# A minibinder at the strand edge of a NIPSNAP protein

The target was a NIPSNAP family protein from a Eubacteriaceae bacterium. Its binding site combined an exposed β-strand with nearby helices bearing lysines.

Target sequence: MVYEMRIYHIAAGKRKELENRFQNVTFSLLEKHGIEVCDYWLDEEGKTLCYICRFGDSAMRNGQWEAFKTDPEWKAAKAKSEEKGALVDKIESYVVMRPDYIRPLWKE

Starting minibinder, 89 residues: SPLTPEDEELRRELLEAIERLEEAGEPAYYDLAEGVSVRIVIDDDGDFPVYVDTKRGPYTIETESRRVLIRAVIEVRREGKERAARERR

This is the structural model for those sequences.
């Protein structure tokens, strides 16, 4: 298992547009391409959005992201939502590992 | 935060590197601080993935903005130099 933590730095005033794109398009396309989102959070000020996703291995991660990024449905949604400017200033991505002794400390 | 003369030099280098990335797809490599380096590429969508290697582990910064790219790399160097200075104390 390979885990990835993604941190989106939301462009000023674009929180709702970004949330709407995630809710209406992005989560469905992540599922379509087998990218399993484990957890998802927004900070209280609405400036930062983060989630953790997982993959079977590094080769799968690379291939699944490439398939997602080149999906015409994704490209169309990104272009439409960003007609008045990018929704995200930058994304930071960290490949992380869950130690074998770690279990989620909170219930579903 | 204002740019120092050192930051302005890096900014100039990055602007030139961005031109080469866009014209020829030539990756740019920088040793920014002790144990901190970056590789900057351009992808098929015209975005600039920045692969950062640090002593605390690697991470990636993705942006489509030249301005954000330049600022992010400068900040990576500033943080790297601050950490190195603290470790020497």
């Amino acid at each position: 298992m390979v885990y990835e933590m993604r941190i989106y730095h939301i462009a000023a005033g674009k929180r709702k547009e970004l949330e709407n794109r995630f809710q209406n398009v992005t989560f469905s396309l992540l599922e379509k391409h087998g990218i399993e989102v484990c957890d998802y959070w927004l900070d209280e000020e609405g400036k930062t959005l983060c989630y953790i996703c997982r993959f079977g291995d590094s080769a799968m991660r690379n291939g699944q992201w490439e398939a997602f990024k080149t999906d015409p449905e994704w490209k169309a949604a990104k272009a439409k939502s960003e007609e008045k400017g990018a929704l995200v200033d930058k994304i930071e991505s960290y490949v992380v590992m869950r130690p074998d002794y770690i279990r989620p400390l909170w219930k579903e | 935060s204002p740019l120092t003369p050192e930051d302005e030099e890096l900014r100039r280098e990055l602007l030139e590197a961005i031109e080469r990335l866009e014209e020829a797809g030539e990756p740019a490599y920088y040793d920014l601080a002790e144990g901190v380096s970056v590789r900057i590429v351009i992808d098929d969508d015209g975005d600039f993935p920045v692969y950062v290697d640090t002593k605390r582990g690697p991470y990636t910064i993705e942006t489509e903005s030249r301005r954000v790219l330049i600022r992010a790399v400068i900040e990576v160097r500033r943080e790297g130099k601050e950490r190195a200075a603290r470790e020497r104390r």

All structures and binding outcomes here were computed, and none was measured.

The binder's fourth strand paired with the target's strand through backbone hydrogen bonds, Thr60 to target Ser93 and Glu62 to target Ile91. Glu62 also formed salt bridges with target Arg6 and Lys69. Each round mutated the parent sequence, meaning the best design up to that point, and was judged against it.

## The paired strand and the neighbouring helix

Round 1 tried D45Y+I61Y+T63K, and the predicted bond with the target was far weaker than in the parent sequence. Binder Asp45 had formed a salt bridge with target Lys75, while Ile61 and Thr63 had rested against target Lys90. The variant could not be placed reliably. Removing an acid, adding bulk and putting a lysine beside Lys90 were all plausible costs.

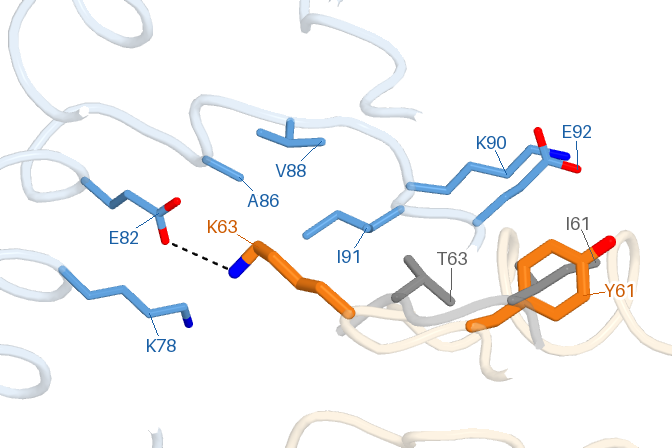
T63K and I61Y near target Lys90, Ile91 and Glu92, with old side chains gray, new ones orange and target residues blue. In every panel, a dashed line is a polar contact in that particular model; only those that persist from model to model count as bonds in the text.

Round 2 introduced V68N, probably a stronger binder than the parent sequence according to the prediction. In the binder's second helix, valine had touched target Lys90. Asparagine instead lay against target Asp89 and hydrogen-bonded to its backbone, while binder Thr63 lost its own bond there. A small amide may have suited this charged patch better than a hydrocarbon. V68N was carried forward.

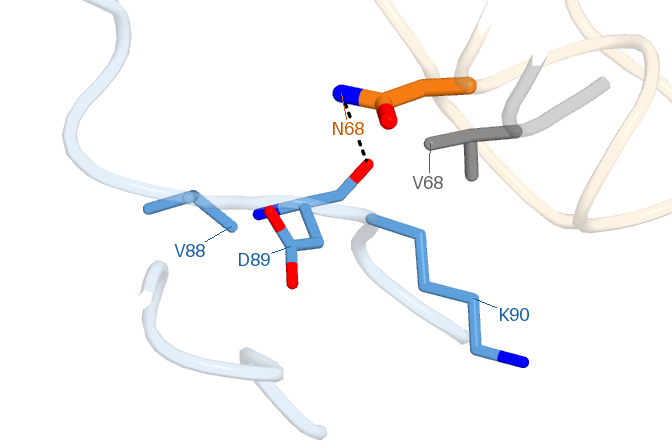
V68N beside target Val88, Asp89 and Lys90.

In round 3, the binder carrying P2E+E64F showed essentially no change in predicted affinity. Loop residue Glu64 had bridged to target Lys78, but also sat near the like charge of target Glu82. Phenylalanine instead lay across target Val88 through Ile91, and binder Asn68 lost its hydrogen bond. Position 2 made no lasting contact. New packing may have offset the lost polar interactions, and the parent sequence stayed.

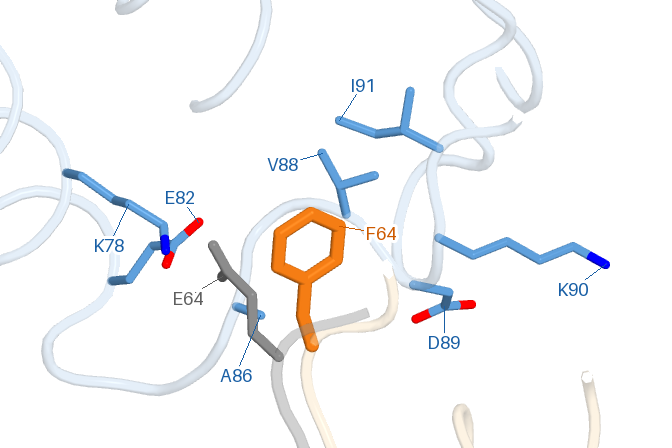
E64F among target Lys78, Glu82 and Val88 through Ile91.

As for E62L+N68W in round 4, the binder ended up with worse modelled binding. Leucine kept the backbone bond to target Ile91 but, being uncharged, gave up the salt bridges to Arg6 and Lys69. Trp68 still touched and hydrogen-bonded to target Asp89. The lost bridges seemed the likelier cost, although the tryptophan could have contributed. Neither mutation was kept.

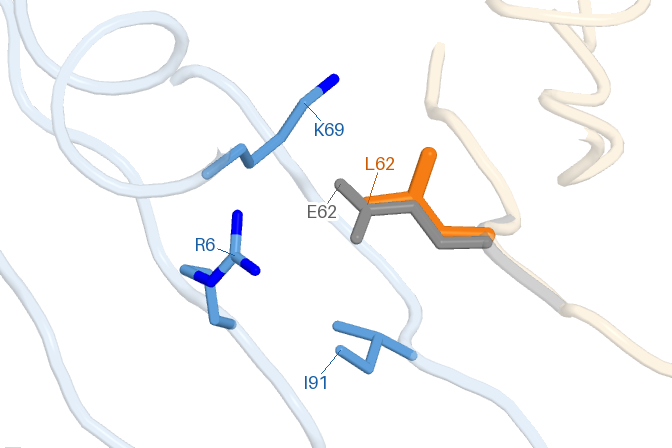
E62L with target Arg6, Lys69 and Ile91.

## Around the target's lysines

With D43E+P49I in round 5, the computed affinity improved. On the binder's second strand, Asp43 had made no persistent contact, whereas glutamate, one carbon longer, formed a salt bridge with target Lys69. On the third strand, Ile49 grazed that lysine, which proline had not engaged. Binder Asp47 also gained a bridge to target Lys78, and Thr63 recovered its bond to target Asp89. Better charge pairing was a likely explanation, and both mutations entered the parent sequence.

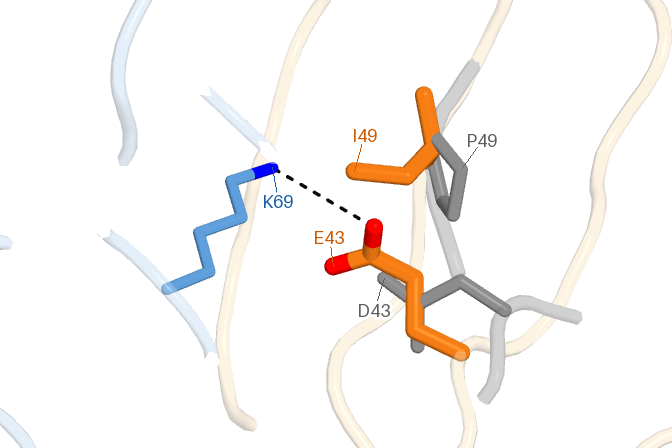
D43E and P49I beside target Lys69.

In round 6's I61L+E64N+E75H variant, the modelled bond with the target was far weaker. Leu61 preserved the packing against target Lys90 and added Glu92. However, Asn64 lost the salt bridge to target Lys78, and His75 lost one that Glu75, in the second helix, had been making with Lys90. Removing acids that faced lysines probably outweighed a new bridge from binder Asp45 to Lys78. The set was dropped.

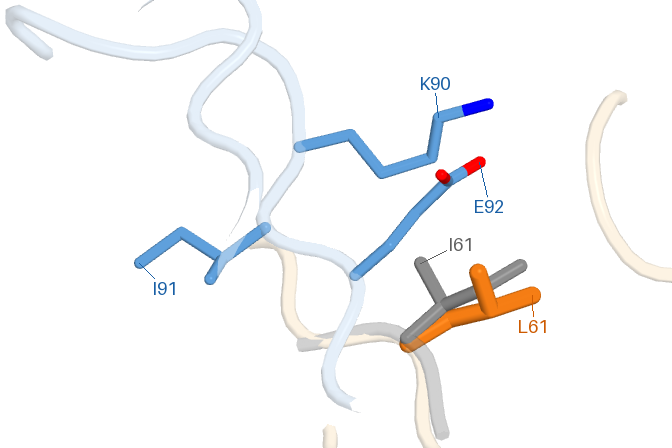
I61L with target Lys90, Ile91 and Glu92.

Round 7 tested P58E, predicted to be about as good a binder as the parent sequence. Proline and glutamate alike only brushed target Tyr94 from the fourth strand, so there was apparently little to gain or lose. Proline stayed.

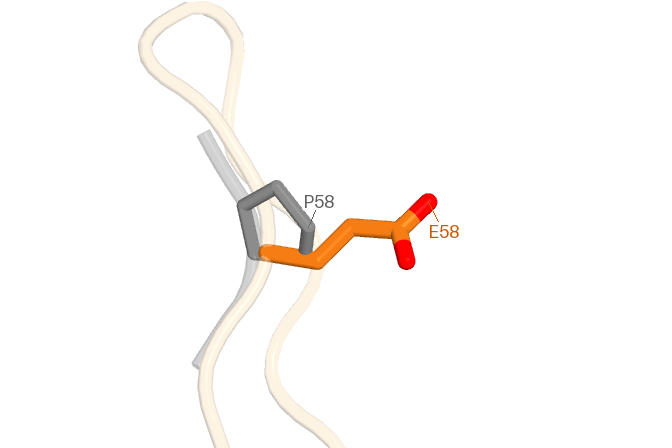
P58E, with no target residue near enough to draw.

In round 8, the binder carrying D7E+S65T+R66H showed a gain in predicted affinity. These positions lay in the first helix, a loop and the second helix, respectively, and none engaged the target steadily before or after. Binder Asp45 gained a salt bridge to target Lys78, possibly an indirect effect, but the contacts did not reveal which mutation mattered. All three were carried forward.

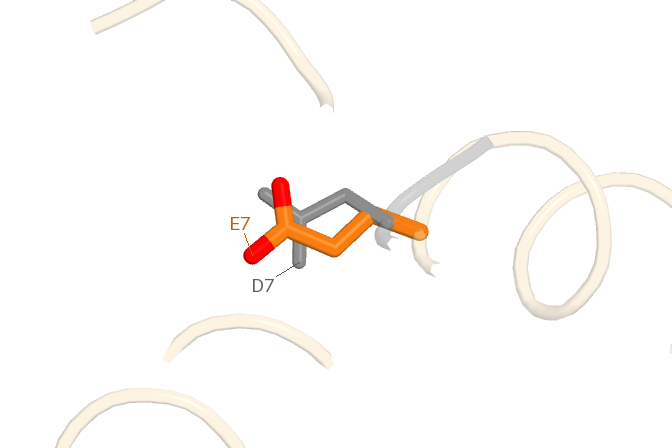
D7E, with no target residue within drawing distance.

## Side chains along the strand edge

As for P58I+Y59E in round 9, the binder was predicted to bind worse. Ile58 lost proline's light touch on target Tyr94. Binder Tyr59 had packed against that tyrosine, and glutamate kept the contact and added a hydrogen bond, but brought a negative charge close to target Glu92. Repulsion and the missing aromatic ring may have outweighed the new bond. The pair was discarded.

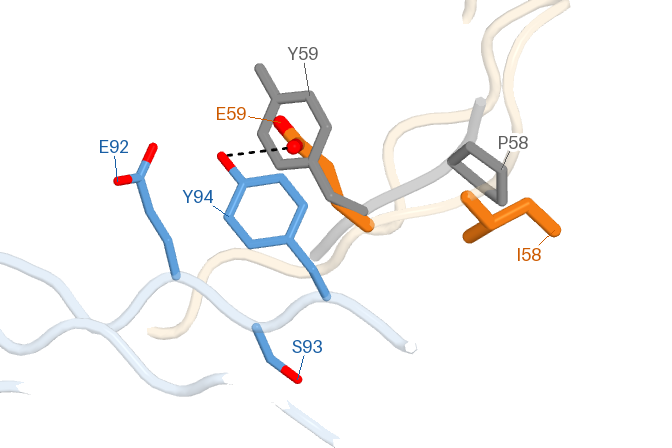
Y59E and P58I near target Glu92, Ser93 and Tyr94.

For Y59A+E62A in round 10, the computed affinity declined. Both alanines made backbone bonds, Ala59 to target Ser93 and Ala62 to target Ile91. Gone were Tyr59's packing against target Tyr94 and Glu62's bridges to Arg6 and Lys69. This suggested that strand pairing aligned the binder while side chains added strength. The parent sequence was retained.

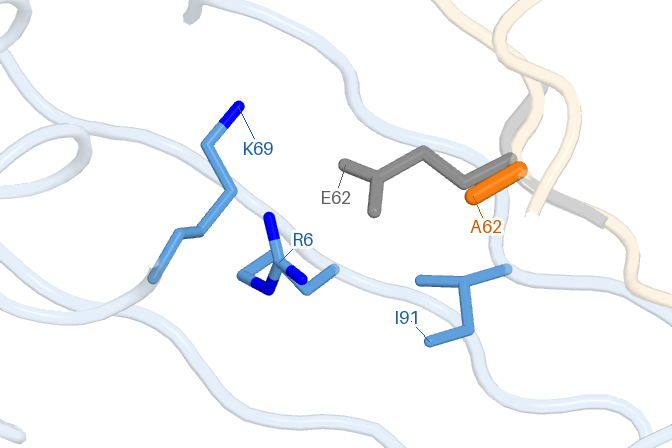
E62A with target Arg6, Lys69 and Ile91.

Round 11 brought E62S+T63V+E64S, and the predicted bond was weaker than in the parent sequence. The short, neutral serines lost the glutamates' bridges to target Arg6, Lys69 and Lys78. Val63 leaned on target Lys90 but lacked threonine's hydroxyl, and binder Asn68 took over the bond to the backbone of target Asp89. Reduced charge pairing was again a plausible cause, and nothing was adopted.

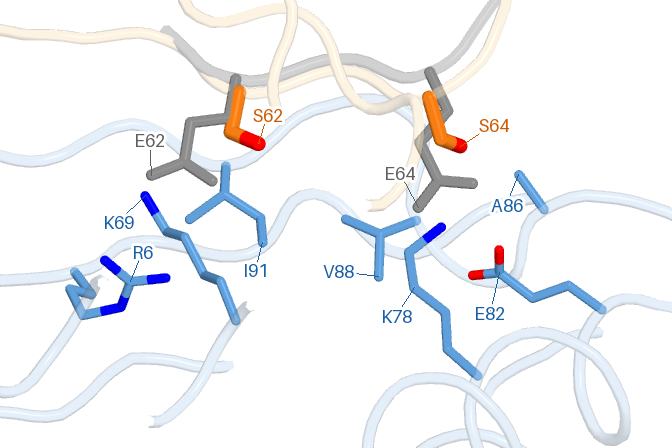
E62S and E64S near target Arg6, Lys69, Lys78 and Glu82.

Round 12's D45E+Y59E+E62D variant was expected to be a far weaker binder than the parent sequence. The original residues had engaged target Lys78, Tyr94, Arg6 and Lys69, but no dependable arrangement emerged for their replacements, leaving the cause unresolved. Extra negative charge was evidently not sufficient at this lysine-rich site, and the variant was set aside.

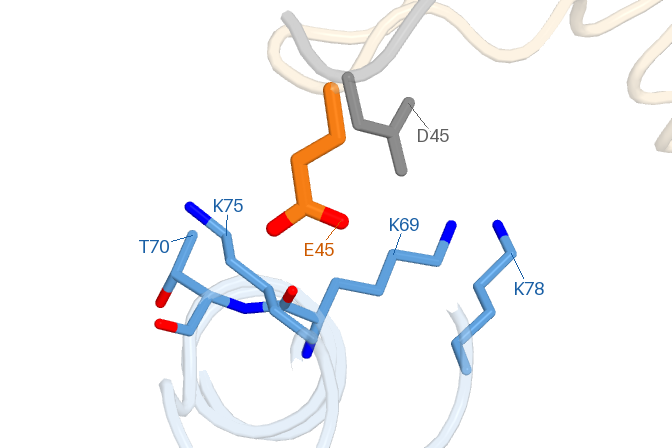
D45E laid onto the earlier design's pose, near target Lys69, Lys75 and Lys78.

In round 13, the binder carrying E62D+E64G showed a large loss of modelled affinity. Asp62 kept its charge and backbone bond, yet bridged to neither target Arg6 nor Lys69, presumably because it was too short. Gly64 lost the glutamate's contacts with target Lys78 and Ala86 and may also have loosened the loop. Both glutamates stayed in the parent sequence.

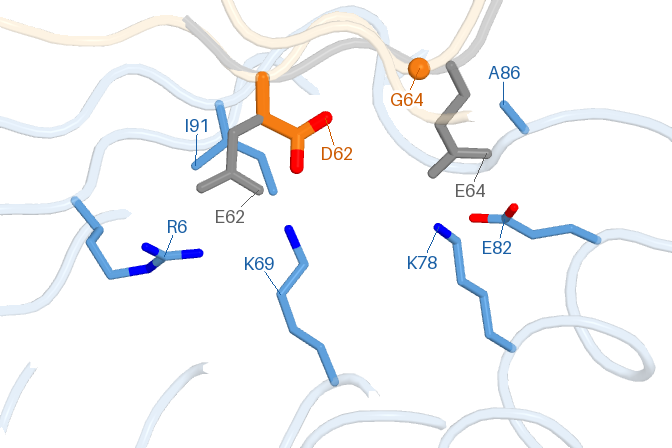
E62D and E64G with target Arg6, Lys69, Lys78 and Ala86.

As for Y59E+E62D in round 14, predicted binding ended up far worse, and the pair was rejected. It replaced the residues facing target Tyr94, Arg6 and Lys69, and again gave no trustworthy placement. Because this repeated round 12 without D45E, that loop mutation was not needed for a large loss.

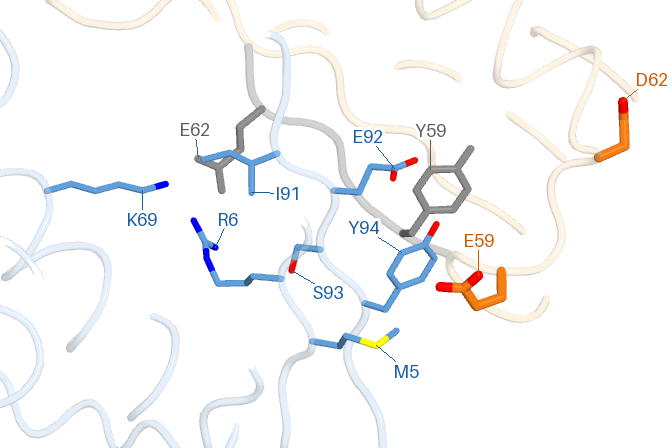
E62D and Y59E laid onto the earlier design's pose, near target Arg6, Lys69, Glu92 and Tyr94.

## The strand and its charged flanks

For E62D+E64Q+E75K in round 15, the computed affinity declined sharply. Asp62 again lacked the salt bridges, and Gln64 exchanged the bridge to target Lys78 for a hydrogen bond to target Glu82. Lys75 turned an attraction to target Lys90 into a meeting of like charges. Each could have hurt, and none was kept.

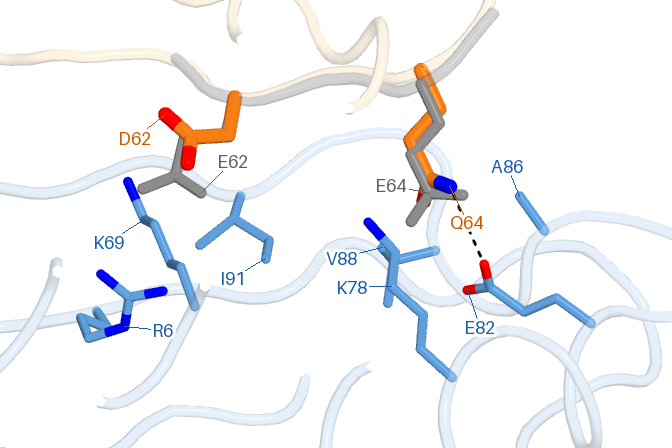
E62D and E64Q near target Arg6, Lys69, Lys78 and Glu82.

In round 16's E43K+D47H+Y59W variant, the predicted bond was far weaker than in the parent sequence. Lys43 lost the bridge to target Lys69, and His47 merely grazed target Lys78, formerly a salt-bridge partner. Binder Asp45 also lost its bridge to Lys78, and Glu62 its bridge to target Arg6. Trp59 covered target Glu92 as well as Tyr94, but the disrupted charge network probably dominated. The set was dropped.

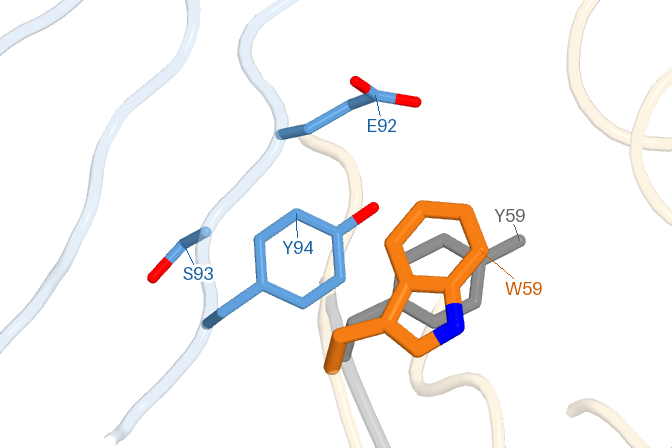
Y59W beside target Glu92, Ser93 and Tyr94.

Round 17 tested T60N, which was computed to be about as good a binder as the parent sequence. Either residue paired with target Ser93 through backbone atoms, which probably explained the tolerance. Threonine remained.

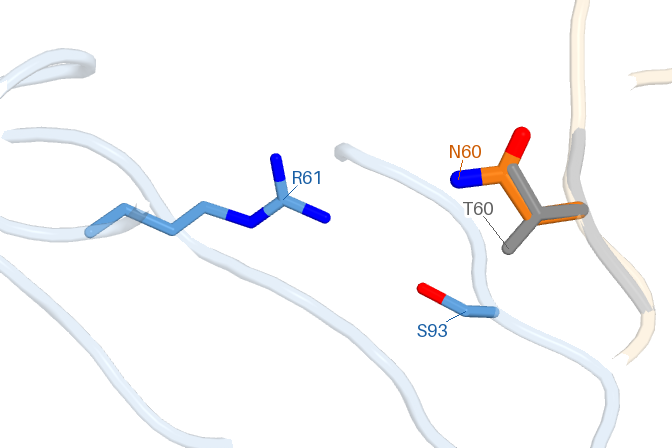
T60N with target Arg61 and Ser93.

In round 18, the binder carrying I61M+E64K showed a loss of predicted affinity. Met61 rested against target Lys90 as isoleucine had. Lys64 bridged to target Glu82 instead of Lys78, while binder Thr63 lost its bond to target Asp89. Relieving a like-charge pairing apparently did not repay the other changes, and neither mutation was adopted.

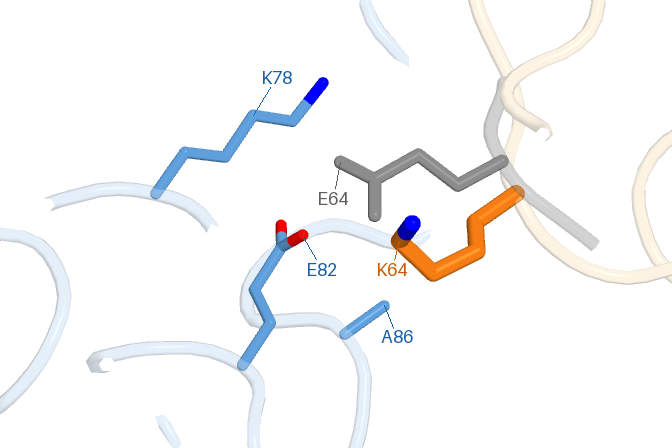
E64K with target Lys78, Glu82 and Ala86.

## The interface as a whole

The best design emerged from round 8 and carried D7E+D43E+P49I+S65T+R66H+V68N. It was predicted to bind far better than the starting design, with a confidently modelled interface.

Final sequence: SPLTPEEEELRRELLEAIERLEEAGEPAYYDLAEGVSVRIVIEDDGDFIVYVDTKRGPYTIETETHRNLIRAVIEVRREGKERAARERR

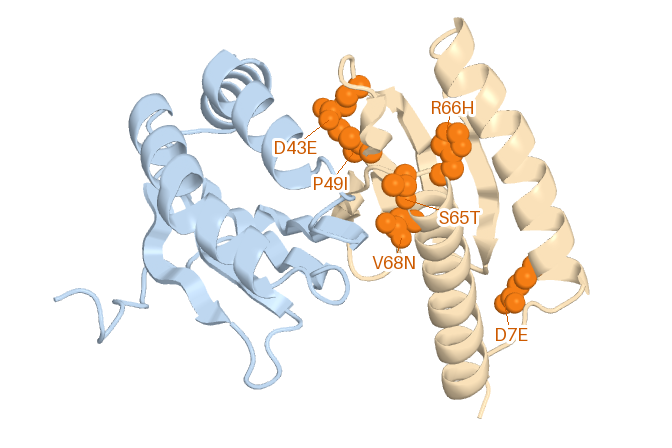
The final complex, with the target pale blue, the binder pale orange and side chains that differ from the start as orange spheres.

The predictions favored a binder strand paired with target Ile91 and Ser93, surrounded by acids able to reach the target's basic residues. Binder Glu62 met Arg6 and Lys69, Glu43 met Lys69, Asp45, Asp47 and Glu64 met Lys78, and Glu75 met Lys90. Every replacement of Glu62 accompanied a predicted loss, even aspartate, although none was tested alone.

They also favored keeping binder Tyr59 against target Tyr94, a hydrophobic Ile61 against target Lys90, and the small polar Thr63 and Asn68 beside target Asp89. Binder positions 58 and 60 each tolerated a substitution, and position 64 accepted phenylalanine with its alternative packing. The changes to avoid, as inferred from combined mutations, were shortening or neutralizing Glu62, removing lysine-facing acids without compensation, and placing an acid beside target Glu92 or a lysine beside target Lys90.